# A nanobody against a bacterial tRNA methyltransferase

The starting design was a nanobody (VHH) of 117 residues, modelled with its CDR3 loop lying along a β-strand of a putative bacterial tRNA (cytidine(34)-2'-O)-methyltransferase. All structures and effects on binding described here were computed rather than measured.

Target sequence: MALNIALIQPQIPPNTGSIARLCVATDTPLHLIEPLGFSIADAEVRRAGLDYWDRLDLWVHPDWFAFRDAMNRGRCLYFSAKATESYLNAPYRSNSCLVFGSETEGMPLRILEKHPDQCFTIPMTGPVRSLNLANAVSIVLYEALRQTGRESAAGSQESASSGDLLQTPDS

Starting design: QLQLVESGGGLVQAGGSMRLSCAASGFSLILSMGWHRQAPGKQRELVAKIAGGSIYYDDSVKGRFTISRDNTKNTVYLQMNSLKVEDTAVYYCAALDKQGNIKSEYWGQGTQVTVSS

Backbone model:
Amino acid sequence: MALNIALIQPQIPPNTGSIARLCVATDTPLHLIEPLGFSIADAEVRRAGLDYWDRLDLWVHPDWFAFRDAMNRGRCLYFSAKATESYLNAPYRSNSCLVFGSETEGMPLRILEKHPDQCFTIPMTGPVRSLNLANAVSIVLYEALRQTGRESAAGSQESASSGDLLQTPDS
Amino acid sequence: QLQLVESGGGLVQAGGSMRLSCAASGFSLILSMGWHRQAPGKQRELVAKIAGGSIYYDDSVKGRFTISRDNTKNTVYLQMNSLKVEDTAVYYCAALDKQGNIKSEYWGQGTQVTVSS
């Protein structure tokens, strides 16, 4: 059982490349829901993902309905700046799919209206309207990993004082 | 160019039979092929799928429909027997393709099946 990330119609190659690297690092399948603002073969996307792109468990869906048929709807949690409930309170499960909107249009309104109890936000106290997509994905994914790891394991929790988490990877 | 082309749909009397075909071209490694349908006003639903040695059927079609695949032609068939008015829908072929590490879903344009009483 693994967490999954889904991006609805991502538009900006560097964001998807950064998310791809994150997904490889966490053994997380990545789902892209077309249309995309770029080709998967695009050199800019591949450069952003570096050599991690080939290790990614990548799924491409032609539209929302194809994705929904492939994914149990009870697994999906939706993240949007327009939602009111905190991402901290989302009911993460070990097989949850964490769904994010596009950089330009955000989460489609029909999803927010149809699934209001499954929509969550990252609270912001500063003067911005939304977070960069890759940053939002990183924040939510690691909270999901924290919550599902604590519930399902005897738990190798890392101390906040551990210095070994700062190692910079070379590409 | 990657394509899925459905054929074989049309009008048929209740109790009759019909065979749908879906030819896949340009694909690298097809992990699965199957049929979905969408009746007016309803959500698209999986009807039958073949993946490796495994075959799935929706309960509503078990015993009446048979899916098969010709691996040499990358073609999937749906033999539909004992057709009911409730089987009226647009039938879509779907394929899961793998190119390297990328798994992509592709869909045909659909073929109309109409079952008259």

Numbering runs sequentially along each chain and follows no antibody scheme. The binder's Lys103 and Glu105 paired their backbones with the target strand spanning Leu58 to His61, while its Leu96 and Ile102 rested on target Trp59 and Leu58, respectively. At one end, binder Asn101 hydrogen-bonded to the target backbone at Trp53 and Leu56. At the other, framework Trp107 lay against target Pro62 and Ala66.

## 1. Ile102 to Leu

Ile102, in CDR3, packed against target Leu58. With leucine in its place, the predicted affinity of the binder fell sharply, and the starting design remained the current lead. The variant could not be placed reliably on the target, so no contacts explained why such a conservative mutation cost so much.

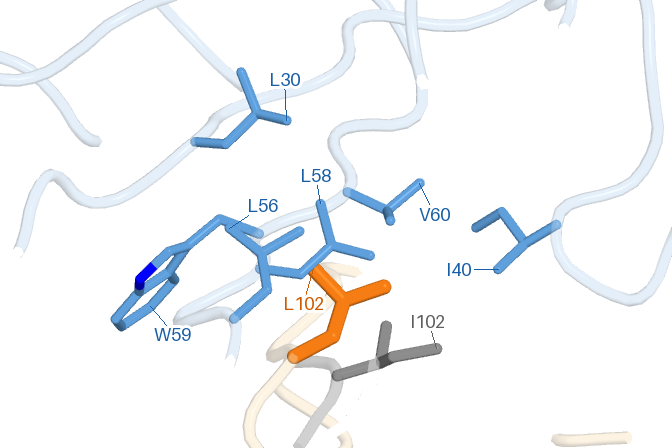
Ile102 to Leu, overlaid on the earlier pose near target Leu58 and Val60, with the old side chain gray, the new one orange and target residues blue. Each close-up shows one of several predicted models, with close polar atoms joined by dashes; the text counts only contacts that most of the models share.

## 2. Lys103 to Arg and Glu105 to Ser

Besides pairing with the strand, Lys103 formed a salt bridge with target Asp57 and lay against Trp59, while Glu105 hydrogen-bonded to target His61. The double variant's predicted affinity decreased greatly, and neither mutation was kept. No dependable pose emerged. The strand pairing may have been disturbed, but the effects of the two mutations could not be separated.

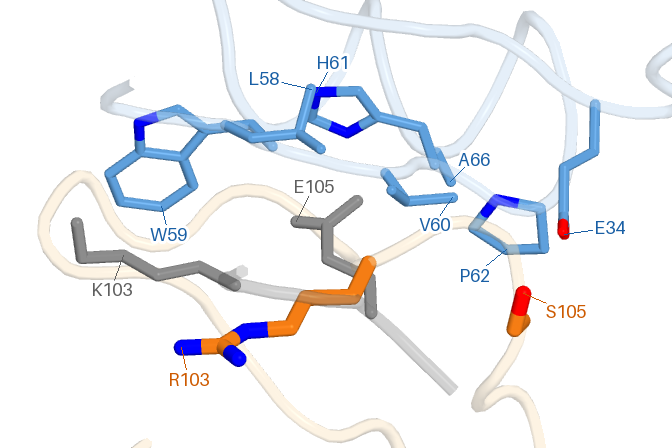
Lys103 to Arg and Glu105 to Ser, overlaid on the earlier pose along target Leu58 to Pro62.

## 3. Leu96 to Met and Glu105 to Val

Consider this pair of CDR3 mutations, which replaced a leucine touching target Trp59 and a glutamate bonded to target Val60 and His61. Together they improved predicted binding, and the design became the current lead.

The binder shifted, bringing Met96 and Val105 against target Trp59 and Leu166, with Val105 also reaching Leu165. Binder Arg44 gained a salt bridge to target Asp69, and binder Ile102 and Ser104 made new contacts with target Val60. A larger nonpolar cluster around Trp59 plausibly helped, although neither mutation could be credited alone.

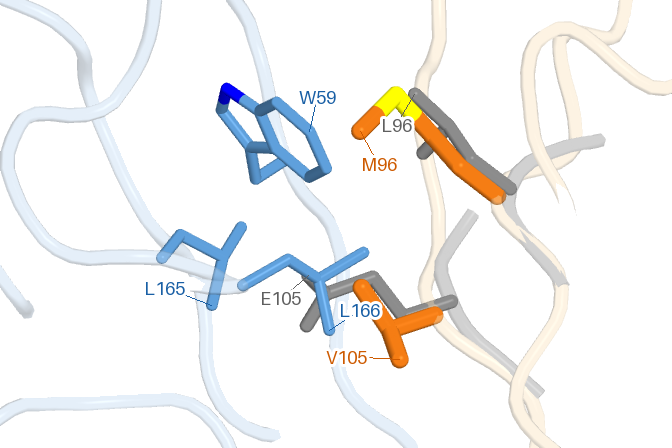
Leu96 to Met and Glu105 to Val near target Trp59, Leu165 and Leu166, with the old binder overlaid on the new pose.

## 4. Lys49 to Thr

Lys49, in CDR2, only grazed target Leu166 and Thr168. With threonine there, the predicted affinity stayed about where it was, and the current lead was retained. Thr49 brushed target Leu165, and binder Gln43 gained a hydrogen bond to target Arg73. In this pose, position 49 seemed too peripheral to matter much.

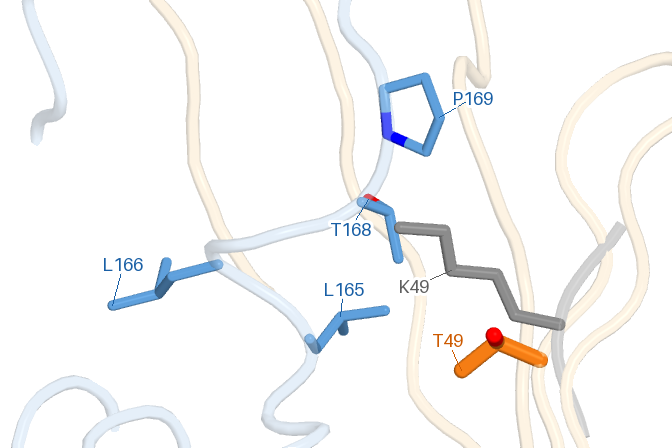
Lys49 to Thr beside target Leu165, Leu166 and Thr168.

## 5. Tyr56 to Ile

The binder's Tyr56, also in CDR2, rested on target Pro169. The isoleucine variant's computed affinity was roughly maintained, and the mutation was not adopted. Ile56 made no lasting contact with the target, which suggested that the packing of ring against proline had contributed little.

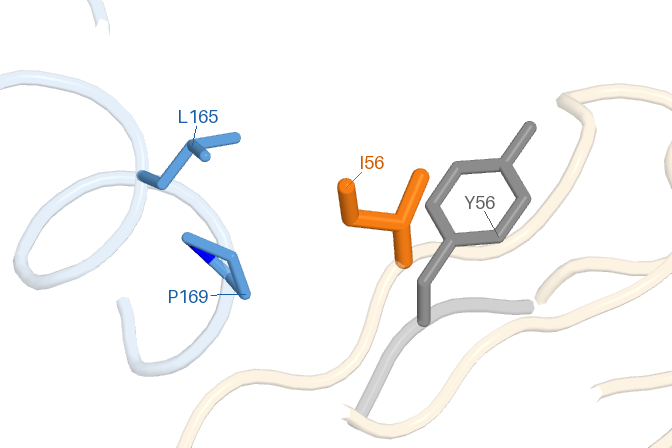
Binder Tyr56 to Ile near target Leu165 and Pro169.

## 6. Val105 to Trp

Consider tryptophan in place of Val105, which sat among target Trp59, Leu165 and Leu166. The mutation greatly worsened predicted binding and was set aside. The binder's position became uncertain, perhaps because the bulky indole could not be accommodated where the small valine had fitted.

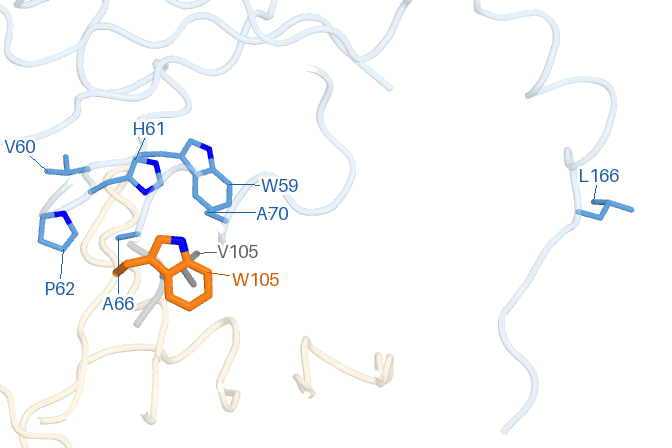
Val105 to Trp among target Trp59, His61, Pro62 and Leu166.

## 7. Asn101 to Thr

Asn101, in CDR3, hydrogen-bonded to the backbone of target Trp53 and Leu56 and touched Asp54. With threonine, the predicted affinity fell, so asparagine stayed.

Thr101 made only glancing contact with those residues and with target Leu58. The pose also shifted, parting Val105 from target Leu165. The shorter, branched threonine probably could not reach the backbone groups that the asparagine amide had engaged.

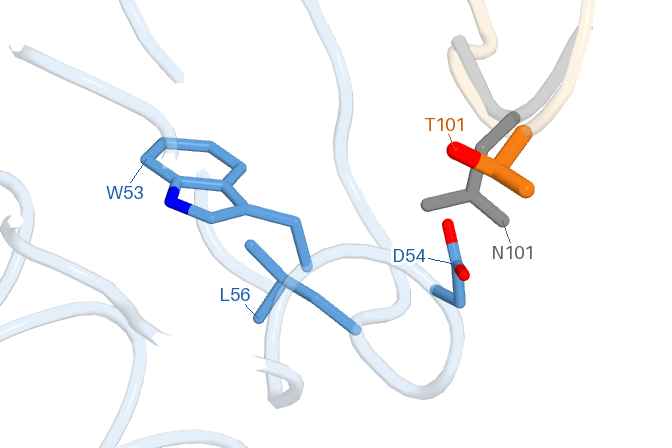
Asn101 to Thr beside target Trp53, Asp54 and Leu56.

## 8. Ile102 to Leu and Ser104 to Arg

In the current lead, Ile102 touched target Ile40 and Val60, and Ser104 hydrogen-bonded to the backbone of that valine. The double variant's predicted affinity increased, and both mutations were carried forward.

Arg104 formed a salt bridge with target Glu34 and lay across Val60, while Leu102 contacted target Ile40, Leu58 and Val60. As the pose shifted, framework His36 gained a hydrogen bond to target Asp69, and framework Arg44 lost its contacts there. Binder Gln43 moved from target Arg73 to Phe65 and Arg68. Since Leu102 alone had fared badly in design 1, the new salt bridge was an attractive explanation, but the background had also changed and neither mutation was isolated here.

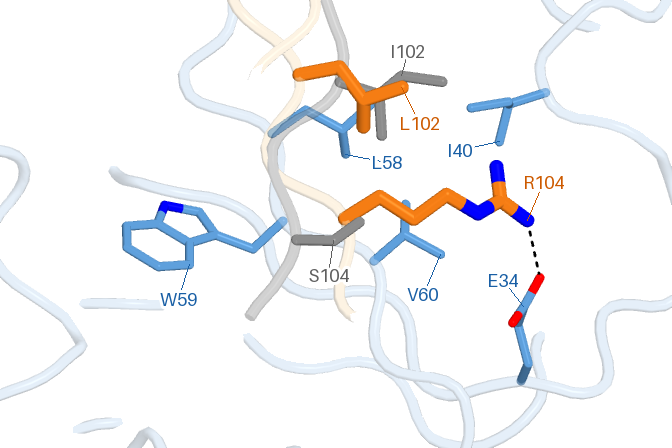
Ile102 to Leu and Ser104 to Arg with target Glu34, Ile40, Leu58 and Val60.

## 9. Lys49 to Thr and Arg104 to Lys

Consider changing both Lys49, which now had no stable target contact, and Arg104, the partner of target Glu34 and Val60. Predicted binding worsened greatly, and the current lead stood. No reliable pose was obtained. Thr49 had been harmless in design 4, so suspicion fell on the loss of arginine, although this pair alone could not settle the matter.

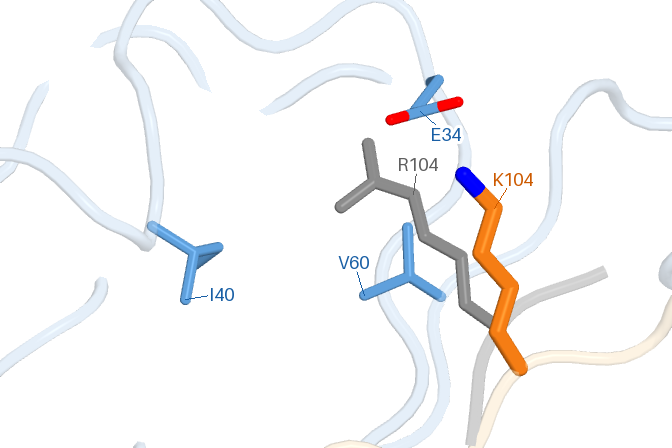
Arg104 to Lys near target Glu34, Ile40 and Val60.

## 10. Val105 to Leu

In the current lead's pose, Val105 paired its backbone with target Val60 and touched Pro62. With leucine, the predicted affinity stayed essentially where it was, and valine was retained. Leu105 preserved both contacts and reached Ala66 on the adjoining target helix, but this extra nonpolar contact apparently added little.

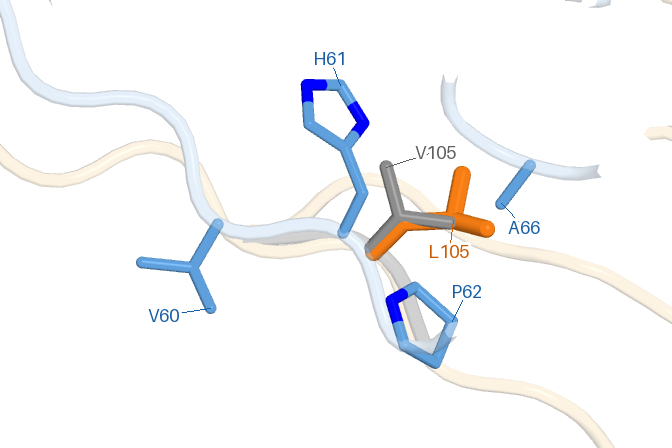
Val105 to Leu with target Val60, Pro62 and Ala66.

## 11. Val105 to Tyr

The same valine, bonded to target Val60 and resting on Pro62, was next replaced by tyrosine. This variant's predicted affinity increased greatly, and it became the current lead.

Tyr105 kept the backbone bond, extended across target Pro62, Ala66 and Asp69, and hydrogen-bonded to the aspartate. Binder Lys49 gained a salt bridge to that same Asp69, and Trp107 reached target Phe65. Hydrogen bonds from binder Gln43 and Arg44 to target Arg68 were lost, as was the contact of Leu102 with target Ile40. Because leucine had reached Ala66 without benefit, the gain probably came from a flat ring delivering a hydroxyl to Asp69, together with the new contacts around it.

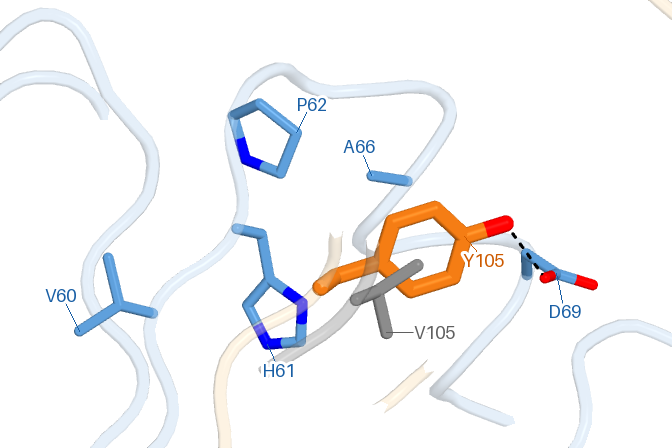
Val105 to Tyr with target Val60, Pro62, Ala66 and Asp69.

## 12. Arg104 to Lys

Consider lysine as the sole replacement for Arg104, which bridged to target Glu34 and covered Val60. Predicted binding became much worse, and arginine was kept.

Lys104 retained both contacts, although binder Trp107 lost target Phe65. The contacts did not readily explain so large a drop. Arginine's broad, flat guanidinium group may have offered a geometry that a positive charge alone could not supply.

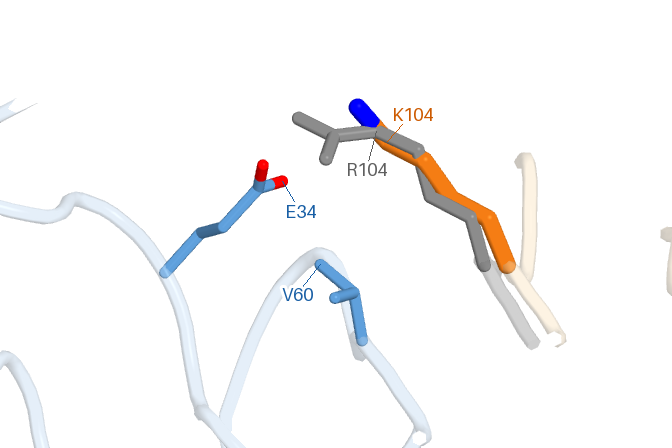
Arg104 to Lys beside target Glu34 and Val60.

## 13. Tyr105 to Trp

Tyr105 spanned target Pro62 and Ala66 and hydrogen-bonded to Asp69. With tryptophan, the predicted affinity fell steeply, leaving the current lead unchanged.

Trp105 kept the backbone bond to target Val60 but lay against His61 and Pro62, no longer touching the helix. The salt bridge from Lys49 to target Asp69 disappeared, along with the contact of Trp107 with target Phe65. Taken with design 6, this suggested that tyrosine's shape and hydroxyl mattered more than aromatic bulk.

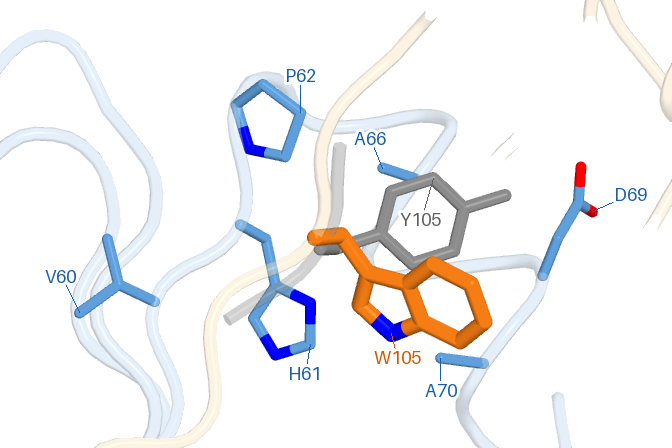
Tyr105 to Trp among target His61, Pro62, Ala66 and Asp69.

## 14. Leu102 to Tyr

Leu102 was seated on target Leu58 and Val60. The tyrosine variant's modelled affinity decreased greatly, and leucine remained. Tyr102 touched only Leu58, and its neighbor Asn101 lost both its contact with target Asp54 and its bond to the Leu56 backbone. The larger ring probably fitted poorly and displaced the adjacent part of CDR3.

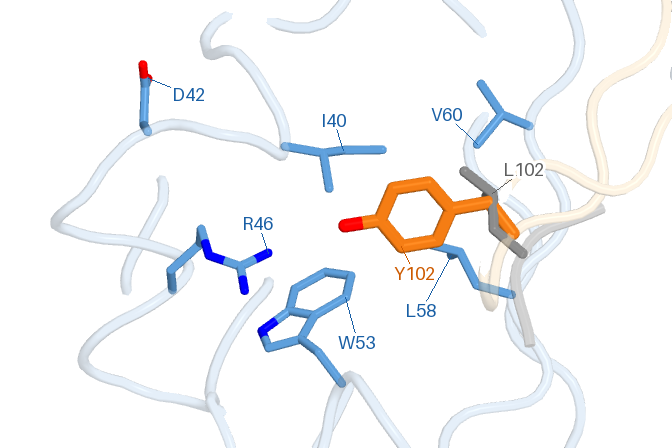
Leu102 to Tyr near target Ile40, Trp53, Leu58 and Val60.

## 15. Met96 to Thr

Consider threonine in place of Met96, which lay against target Trp59. The mutation severely worsened predicted binding and was not kept.

Thr96 still touched Trp59, but the binder shifted. Its His36 and Lys49 lost a hydrogen bond and a salt bridge to target Asp69, and Asn101 lost its backbone pairing with target Leu58. New packing by binder Arg44, Tyr105 and Trp107 around target Asp69 and Ala70 did not compensate. The shorter side chain may have reached Trp59 only by drawing the binder out of alignment.

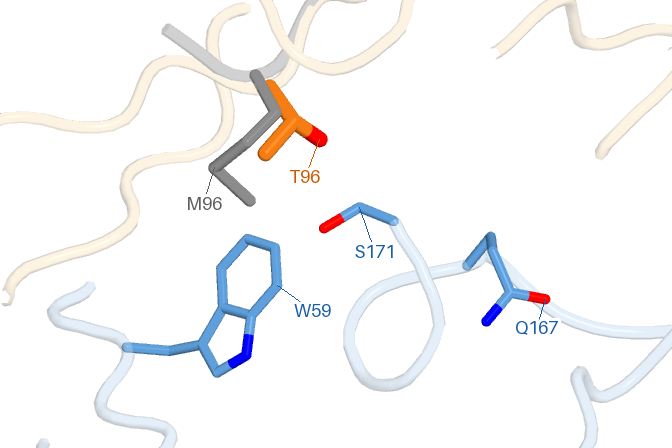
Met96 to Thr near target Trp59, Gln167 and Ser171, with the old binder overlaid on the new pose.

## 16. Lys49 to Asn and Leu102 to Glu

Lys49 held target Asp69 through both its carboxylate and its backbone, while Leu102 covered target Leu58 and Val60. With the two mutations, the predicted affinity fell sharply, and both were discarded. The variant had no trustworthy pose. Removing a salt bridge or placing a charge on a nonpolar patch could each have been responsible.

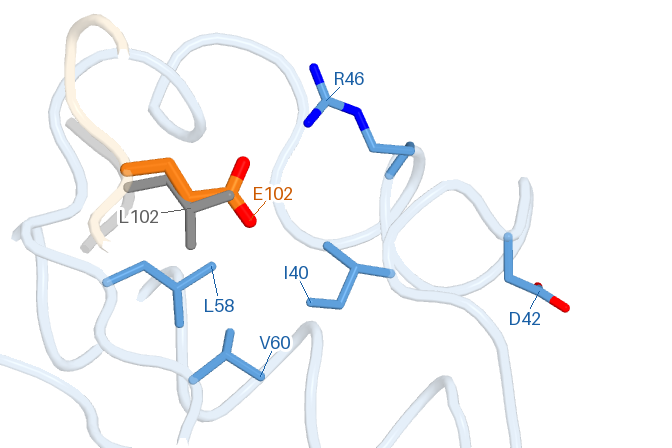
Leu102 to Glu near target Ile40, Asp42, Leu58 and Val60.

## The final design and the target's preferences

Design 11 was the best overall, with predicted binding far better than that of the start. It carried Leu96 to Met, Ile102 to Leu, Ser104 to Arg and, by way of valine, Glu105 to Tyr.

Final design: QLQLVESGGGLVQAGGSMRLSCAASGFSLILSMGWHRQAPGKQRELVAKIAGGSIYYDDSVKGRFTISRDNTKNTVYLQMNSLKVEDTAVYYCAAMDKQGNLKRYYWGQGTQVTVSS

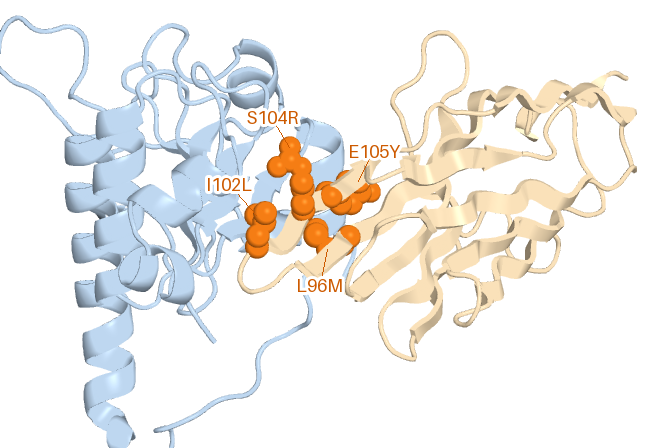
The final complex, with the target pale blue, the binder pale orange and the side chains that differ from the start shown as orange spheres.

The predictions favored a CDR3 that paired its backbone with target Leu58 and Val60 and placed well-matched side chains along that strand. Asn101 supplied an amide for the target backbone, and Lys103, never varied alone, met target Asp57. A long nonpolar methionine at 96 suited target Trp59. Leucine at 102 suited target Leu58 and Val60, at least alongside an arginine at 104 directed toward target Glu34. Tyrosine at 105 extended the interface onto the target helix, joining binder His36 and Lys49 around Asp69, with binder Trp107 packed nearby.

The predictions disfavored threonine at 96 or 101, tyrosine and possibly a negative charge at 102, lysine at 104 and tryptophan at 105. They were largely indifferent to CDR2 contacts with the target's C-terminal tail. Along the strand and helix, they favored side chains of a particular reach and shape, for which similar charge or aromatic character was no substitute.